# A nanobody against the helical face of protein P-II

How does a binder hold on to a surface that has few large side chains to grasp? Our site, on nitrogen regulatory protein P-II from Alphaproteobacteria, was largely helical. It mixed alanines and a few bigger nonpolar residues with polar and charged groups. A binder had to cover the nonpolar stretches while offering partners to any polar atoms it took away from water.

The target sequence was: MTDTGYRKIEILLDAPLVPRLVDIARQAGITGYTIFPTLGGAGQGGLWSEDLVAGADTKVLFWTVVSLDKAAALQDAVEPLLTAYGMVWVATAADVLRPGRF

The starting nanobody was: QVQLQESGGGLVQAGGSLRLSCAASRSISSIQFLNWYRQPPGMQRELVATIFRTDFTNYADSVKGRFTISRDRARNTVYLQMNSLKPEDTGVYYCNAELWSSSEGRFVDYWGQGTQVTVSS

Backbone model:
């Protein structure tokens, strides 16, 4: 693992929560992120699948690479959502080619 | 559940400085977001600066390098230091706190009354 002063942040969440997460991210100055759809999976709440309608059962992956300061701020700010809605947070060290762009 | 009171606004010439203060009725140490917004004449309220519970700060592009948000945890006060002021910085400045509400499952906003800043050319 290379420690470059950046974190890749991946958050698995229910699709209806994306606007809330995006607002928090923007407030932290995180303007570059990607939302990936998911095909389905399994967790503590059971199985879920992309073929479910209404978005509440559909999960997506929020993906971004940010500086350590932004990562810490985002993690602290989203903590109540993680508890309340069962989001999954993963952060890993990232080695980036163009570090001045984060 | 938190009361906010701004002060420090006024009339200042372009290029000048002002420091806004926002006194809170409770401890600000646990508040996830403390913000300054502004409302220019005839425009919508816009976010100017945020300070996170972690002390991370972020600014609107239009004020970066000129404005600094900070806080004094002991005095339960948030500040906005505004330097190199321009006429376009004119507006009503609002202090805002965002607190998580477990019962509502969301952040709830609390607003001050606002303080007028006028920057003359």
């Amino acid at each position: 693992m290379t420690d470059t002063g950046y974190r890749k942040i991946e958050i698995l969440l229910d699709a209806p929560l994306v606007p809330r997460l995006v607002d928090i991210a923007r407030q932290a100055g995180i303007t570059g992120y990607t939302i990936f759809p998911t095909l389905g999976g399994a967790g503590q709440g059971g199985l879920w699948s992309e073929d479910l309608v209404a978005g509440a059962d559909t999960k997506v992956l929020f993906w971004t690479v940010v500086s350590l300061d932004k990562a810490a701020a985002l993690q602290d700010a989203v903590e109540p959502l993680l508890t309340a809605y069962g989001m999954v947070w993963v952060a890993t060290a990232a080695d980036v080619l163009r570090p001045g762009r984060f | 559940q938190v009361q906010l009171q701004e002060s420090g606004g006024g009339l200042v010439q372009a290029g000048g400085s002002l420091r806004l203060s926002c006194a809170a009725s409770r401890s600000i140490s646990s508040i996830q977001f403390l913000n300054w917004y502004r409302q220019p004449p005839g425009m919508q309220r816009e976010l100017v600066a945020t300070i996170f519970r972690t002390d991370f700060t972020n600014y609107a592009d239009s004020v970066k390098g000129r404005f600094t948000i900070s806080r004094d945890r002991a005095r339960n006060t948030v500040y906005l230091q505004m330097n190199s002021l321009k006429p376009e910085d004119t507006g009503v400045y609002y202090c805002n706190a965002e607190l998580w509400s477990s019962s509502e499952g969301r952040f709830v906003d609390y607003w001050g009354q606002g303080t007028q800043v006028t920057v003359s050319s």

Numbering runs sequentially along each chain and follows no antibody scheme. Every mutation was made in the nanobody, and each mutant was compared with the parent, the best design up to that point. All structures and binding outcomes here were estimated by computation, and none was measured.

## CDR3 and CDR1 along the target's helices

With G105→N and R106→Q in place, the binder was predicted to outperform the starting design. In CDR3, G105 had hydrogen-bonded through its backbone to the target's R20 and Y85. Asparagine kept those bonds and added a side chain that lay against Y85, while position 106 made no lasting contact as either residue. The added packing may have helped, but the two mutations were never separated. Both were carried forward.

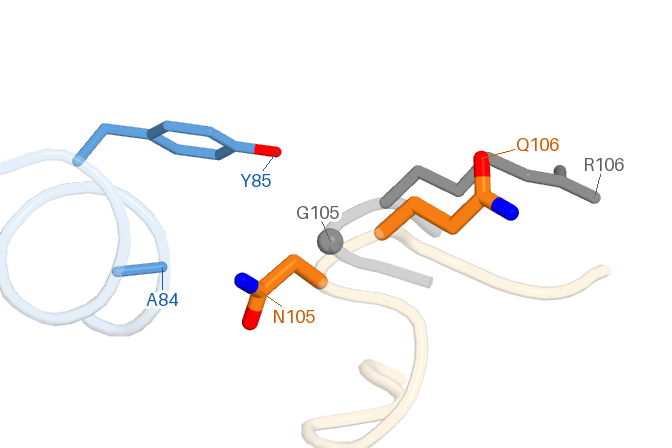
G105→N and R106→Q near the target's A84 and Y85, with old side chains in gray, new ones in orange and target residues in blue. Only one of the repeated predictions is pictured each time, with dashes for its possible hydrogen bonds; the text follows the consensus of the predictions, so the two can differ.

Once F33→L was introduced, the predicted interaction strengthened. This CDR1 phenylalanine had touched the target's I24, Q27 and A77, whereas leucine kept only Q27. Meanwhile, the binder's F107 gained a contact with I24. One reading is that the smaller residue let CDR3 settle against the helix, so that trimming one side chain improved the fit of another. This mutant became the parent.

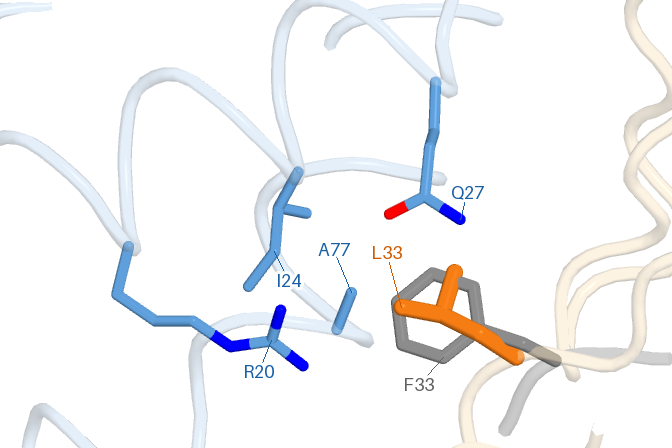
F33→L with the target's R20, I24, Q27 and A77.

The mutant carrying F107→D bound far worse than the parent in the prediction. The CDR3 ring had rested on the target's R20, I24 and L81, and aspartate exchanged all of that for a salt bridge with R20. An ion pair competing with water apparently could not repay the loss of nonpolar cover. We kept phenylalanine.

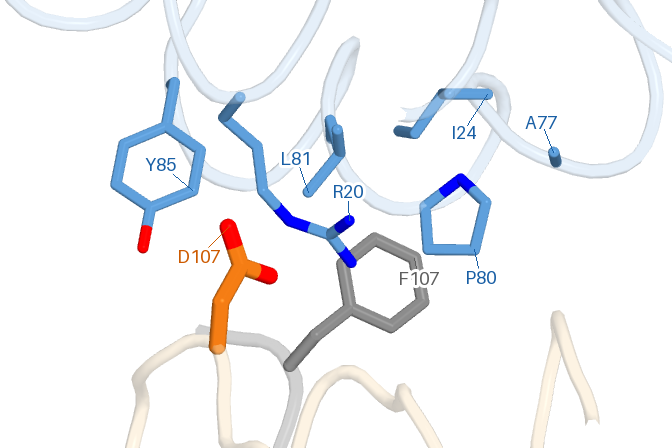
F107→D with the target's R20, I24, A77, P80, L81 and Y85.

## CDR2 and the CDR3 contacts across the site

If F56→G and E98→D were made together, binding was expected to be far poorer. In the parent, F56 of CDR2 lay across the target's A28, D69, K70 and A73. E98 of CDR3 formed a salt bridge with the target's R20 and a hydrogen bond to Q27. Glycine removed the ring, and aspartate shortened the acid's reach by one carbon. Either could have mattered, but the mutant had no reliable docked structure to inspect.

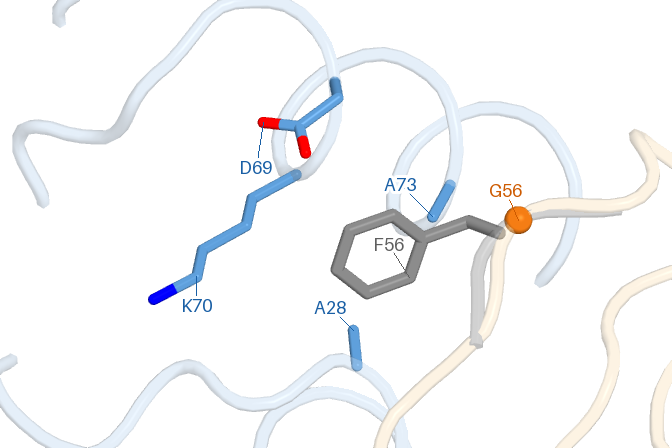
F56→G with the target's A28, D69, K70 and A73.

For the T54→F mutant, predicted affinity fell far below the parent's. This CDR2 threonine had sat against the target's D76, and with phenylalanine the complex could not be modelled convincingly. A large ring probably did not fit so close to the helix, and it offered little to a carboxylate.

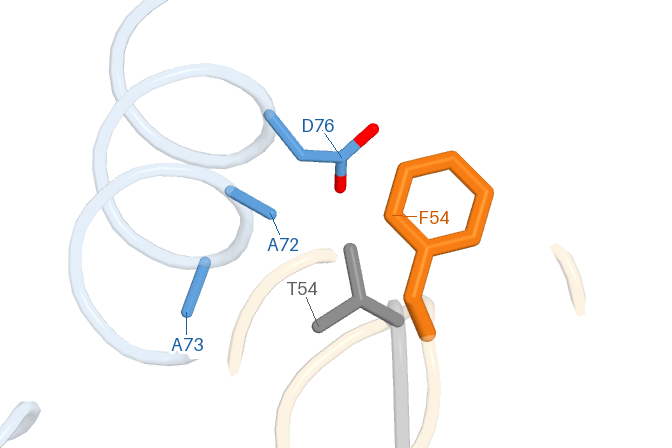
T54→F laid onto the parent's pose, with the target's A72, A73 and D76.

When T50→S and N105→L were introduced, the modelled complex was much weaker. The binder's T50 only grazed the target's Q27 in this parent, and N105 made a backbone hydrogen bond to Y85. Serine removed just a methyl group, and leucine could in principle make the same backbone bond. Yet no dependable pose emerged, and the contacts did not explain why.

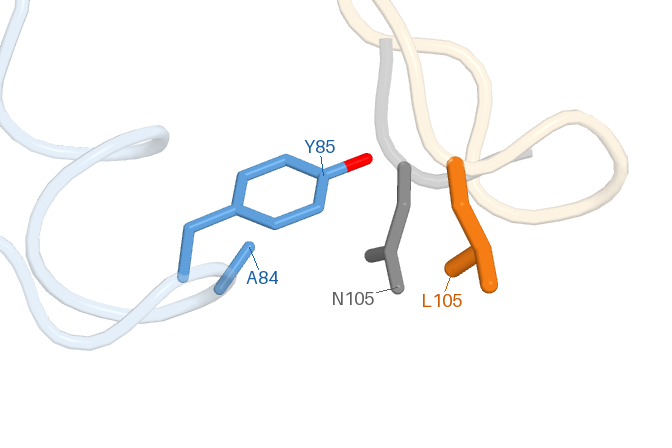
N105→L laid onto the parent's pose, with the target's A84 and Y85.

With F56→K in place, the binder was predicted to underperform the parent by a wide margin. Its placement on the target became uncertain. Lysine might have seemed a partner for the target's D69, but K70 lay there too, along with A28 and A73. A flexible, charged chain was presumably a poor replacement for a flat ring over those alanines.

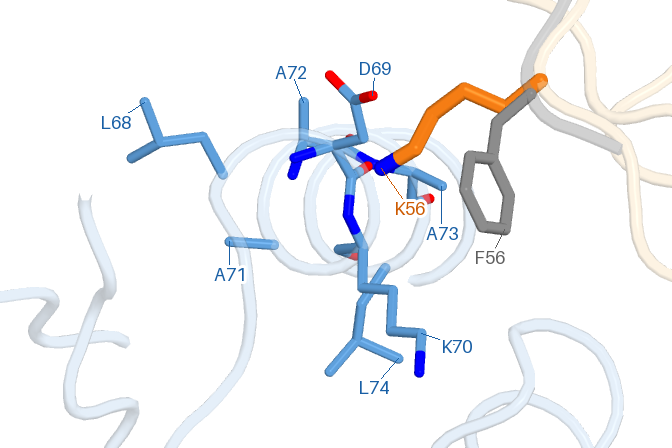
F56→K laid onto the parent's pose, with the target's residues L68 through L74.

## The patch around the target's P80

Once Q32→F and W100→Y were introduced, the predicted interaction weakened. Q32 of CDR1 had only brushed the target's A77 and P80, while phenylalanine packed against both and against D76. In CDR3, tryptophan had covered the target's P80, L81 and A84, and the smaller tyrosine no longer reached A84. That lost cover could have been the cost, as could a ring beside the acidic D76. The new contacts did not add up to a better design, and neither mutation was kept.

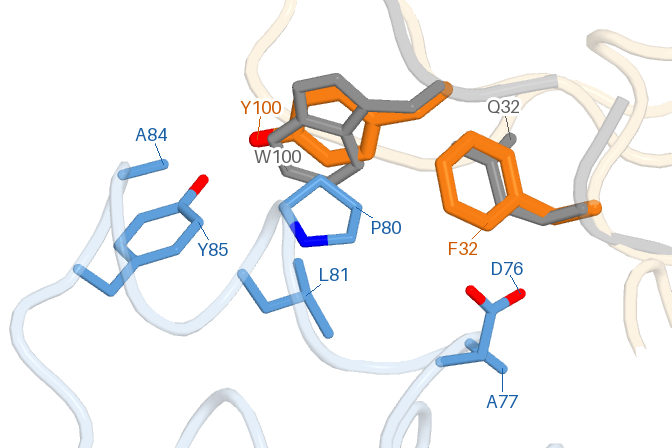
W100→Y and Q32→F with the target's D76, A77, P80, L81, A84 and Y85.

## The rings over the target's A28 and I24

The mutant carrying F52→L and F107→K was computed to bind far worse than the parent. F52 of CDR2 had spanned the target's Q27, A28, A73 and A77, bridging two helices. Lysine at 107 replaced the ring on the target's I24 and L81 and would have brought a positive charge near R20. No trustworthy arrangement was found, and this pair alone could not apportion the loss.

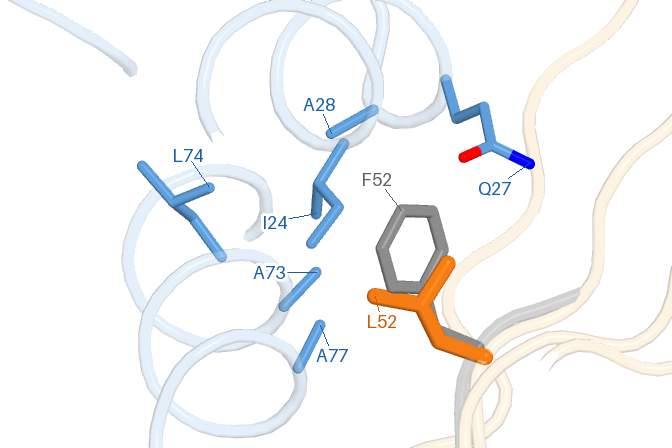
F52→L laid onto the parent's pose, with the target's I24, Q27, A28, A73, L74 and A77.

If F52→L was made alone, binding was again expected to be far poorer. Leucine held on to the target's A28 and A73 but lost Q27 and A77. The binder's N58 also let go of A28, and its hydrogen bond moved from the backbone of the target's Q27 to that of R26. Being nonpolar was evidently not enough here: the ring's breadth seemed to keep CDR2 seated. The same substitution that had been favored at position 33 was costly at 52.

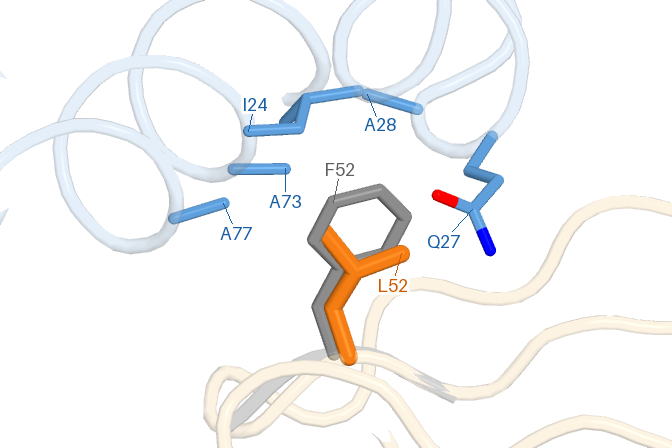
F52→L with the target's I24, Q27, A28, A73 and A77.

## The helix bearing the target's D76 and P80

For the W100→P mutant, predicted affinity decreased relative to the parent. Proline touched only the target's P80, giving up L81 and A84. The binder's Q32 gained packing on P80 and its D109 formed a salt bridge with the target's R20, but these did not make up the difference. As with tyrosine, the result suggested that the large indole was useful cover, although proline may also have reshaped the loop.

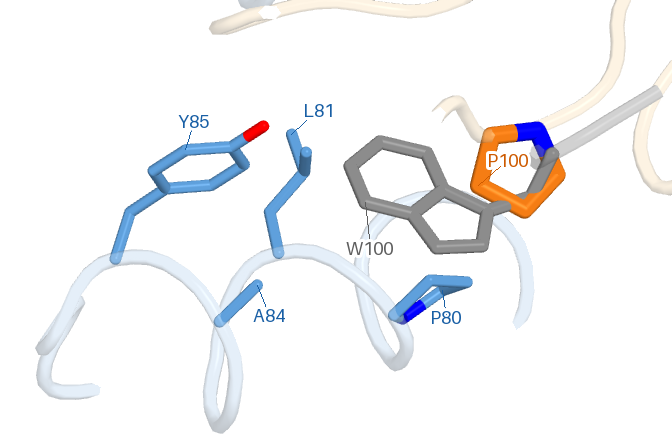
W100→P with the target's P80, L81, A84 and Y85.

When T54→S was introduced, the modelled complex was weaker. Serine kept the hydroxyl but lacked the methyl group, and threonine's packing on the target's D76 faded to glancing contact with A73 and D76. Taken with the larger loss for phenylalanine, this pointed to a tight space that threonine filled well.

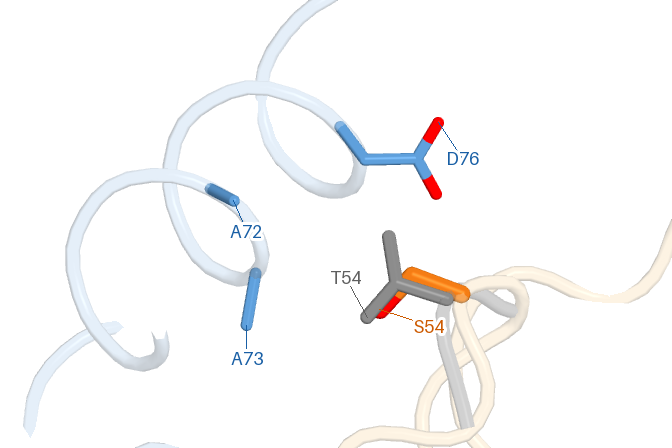
T54→S with the target's A72, A73 and D76.

## CDR2 beside the target's A28 and K70

With F56→N and N58→L in place, the binder was predicted to fall far short of the parent. Asparagine at 56 offered a small polar group where the ring had been. N58 had packed on the target's A28 and hydrogen-bonded to the backbone of Q27, a bond that a leucine side chain cannot make. The mutant had no well-defined binding mode, and either change could have been responsible.

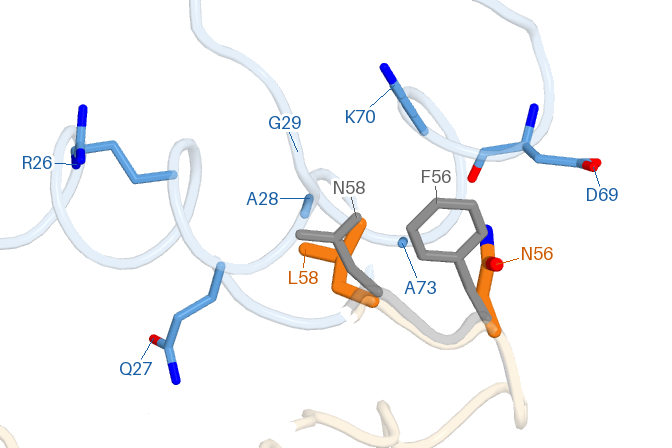
F56→N and N58→L laid onto the parent's pose, with the target's R26, Q27, A28, G29, D69, K70 and A73.

Once F56→R was introduced, the predicted interaction weakened sharply. Arginine has a flat end that can stack on surfaces, but it too failed to give a credible complex. As with lysine, a positive charge near the target's K70 and the loss of the ring over A28 and A73 were plausible causes.

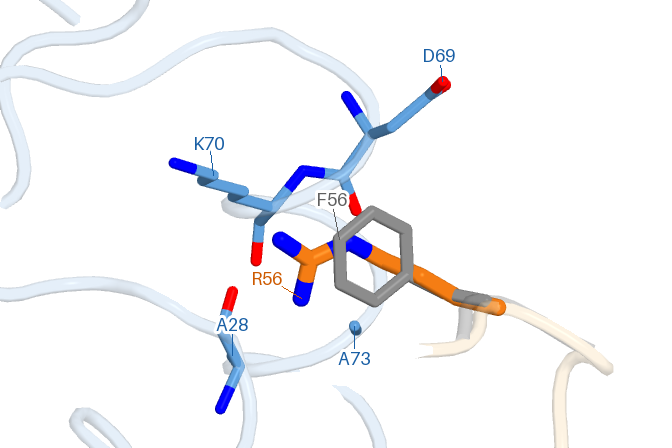
F56→R laid onto the parent's pose, with the target's A28, D69, K70 and A73.

The mutant carrying F56→Y roughly matched the parent in predicted binding. Tyrosine preserved the packing on the target's A28, D69, K70 and A73, and added a hydrogen bond to the backbone of A28. That bond brought no clear gain, perhaps because it merely replaced bonds to water. The aromatic ring appeared to be what counted, and the parent kept its phenylalanine.

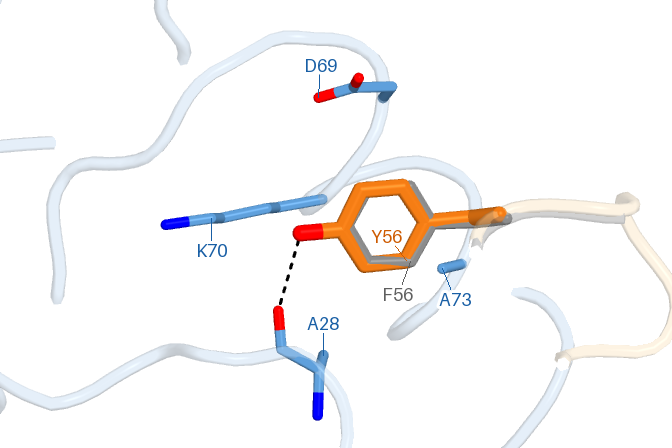
F56→Y with the target's A28, D69, K70 and A73.

## The polar contacts at the target's D76 and Q27

If R53→I was made, binding was expected to be far poorer. This CDR2 arginine had both lain against the target's D76 and formed a salt bridge with it. Isoleucine is shorter, branched and uncharged, and the mutant could not be placed with confidence. Leaving the target's acid without its partner was a likely reason.

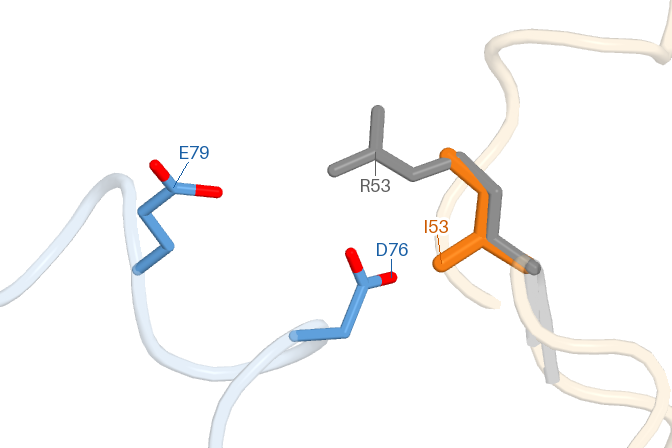
R53→I laid onto the parent's pose, with the target's D76 and E79.

For the mutant with N58→I and F107→D, predicted affinity was far below the parent's. Isoleucine could not supply N58's hydrogen bond to the backbone of the target's Q27, and aspartate again removed the ring from R20, I24 and L81. No reliable pose was obtained. Since F107→D had been very costly alone, we learned little about position 58.

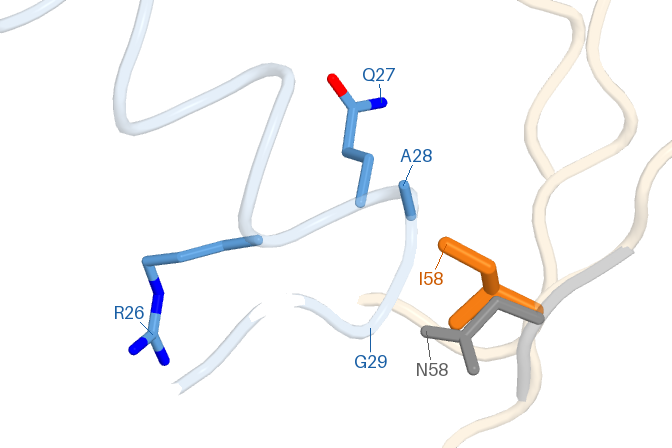
N58→I laid onto the parent's pose, with the target's R26, Q27, A28 and G29.

When T50→I and E98→P were introduced, the modelled complex was much weaker. Isoleucine packed on the target's Q27, which threonine had only skimmed, but proline lost both the salt bridge to R20 and the hydrogen bond to Q27. The binder's N35 also lost its bond to Q27, and N58 came off A28. The binder's Q32 gained a hydrogen bond to the backbone of the target's D76 and packing on P80, without rescuing the design. Stripping Q27 of polar partners probably hurt, though neither mutation was tested alone.

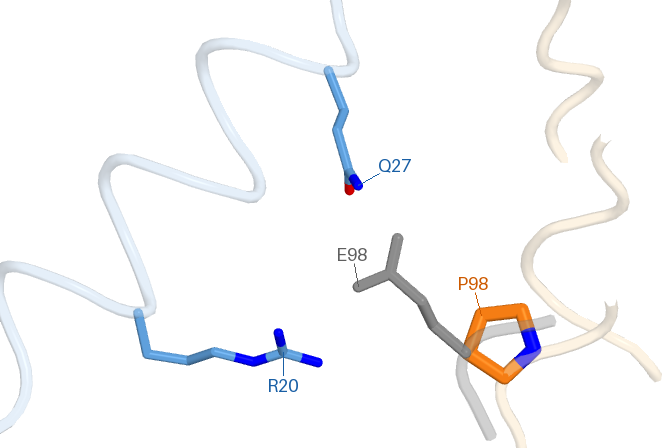
E98→P with the target's R20 and Q27.

With R53→L in place, the binder was predicted to underperform the parent badly. Leucine, like isoleucine, could not form the salt bridge with the target's D76, and the docking was again uncertain. Two differently shaped nonpolar residues had fared alike, which suggested that arginine's charge and reach were what mattered.

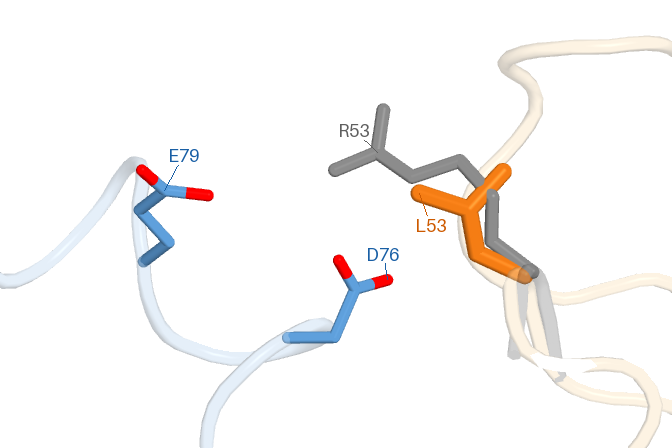
R53→L laid onto the parent's pose, with the target's D76 and E79.

## What this surface asks of a binder

The best design carried F33→L, G105→N and R106→Q. It was predicted to bind far better than the starting nanobody, with moderate confidence in the modelled interface.

Its sequence was: QVQLQESGGGLVQAGGSLRLSCAASRSISSIQLLNWYRQPPGMQRELVATIFRTDFTNYADSVKGRFTISRDRARNTVYLQMNSLKPEDTGVYYCNAELWSSSENQFVDYWGQGTQVTVSS

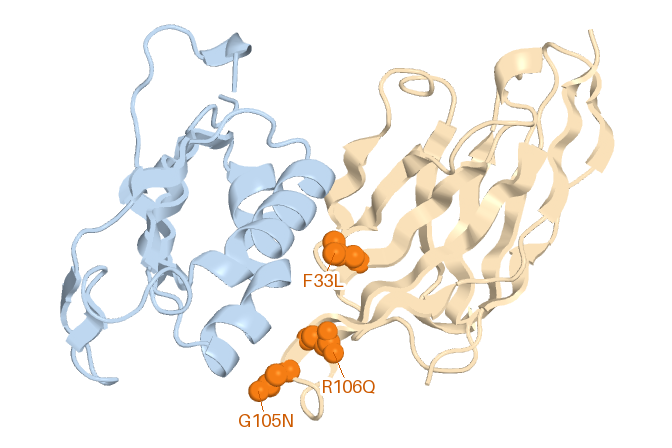
The whole final complex, with the target in pale blue, the binder in pale orange and the side chains that differ from the start as orange spheres.

The predictions favored broad aromatic side chains on the binder wherever the target presented alanines or other nonpolar surface. F52 spanned the target's Q27, A28, A73 and A77, and either phenylalanine or tyrosine at 56 covered A28 through to D69, K70 and A73. In CDR3, W100 lay on the target's P80, L81 and A84, and F107 on R20, I24 and L81. Bigger was not always better, since leucine was preferred to phenylalanine at 33, and threonine to both serine and phenylalanine at 54.

They also favored keeping partners for the target's polar groups, most clearly the binder's R53 opposite D76. The binder's N35, N58 and E98 hydrogen-bonded to the target's Q27, with E98 also pairing with R20, although none of the three was changed alone. N105 and Q106 were favored as a pair, with the backbone of 105 bonded to the target's Y85.

On these predictions, the things to avoid were charged residues in place of the rings at 56 and 107, smaller residues at 52 and 100, and nonpolar residues at 53. A new salt bridge or hydrogen bond did not by itself improve a design, and it did not make up for lost packing.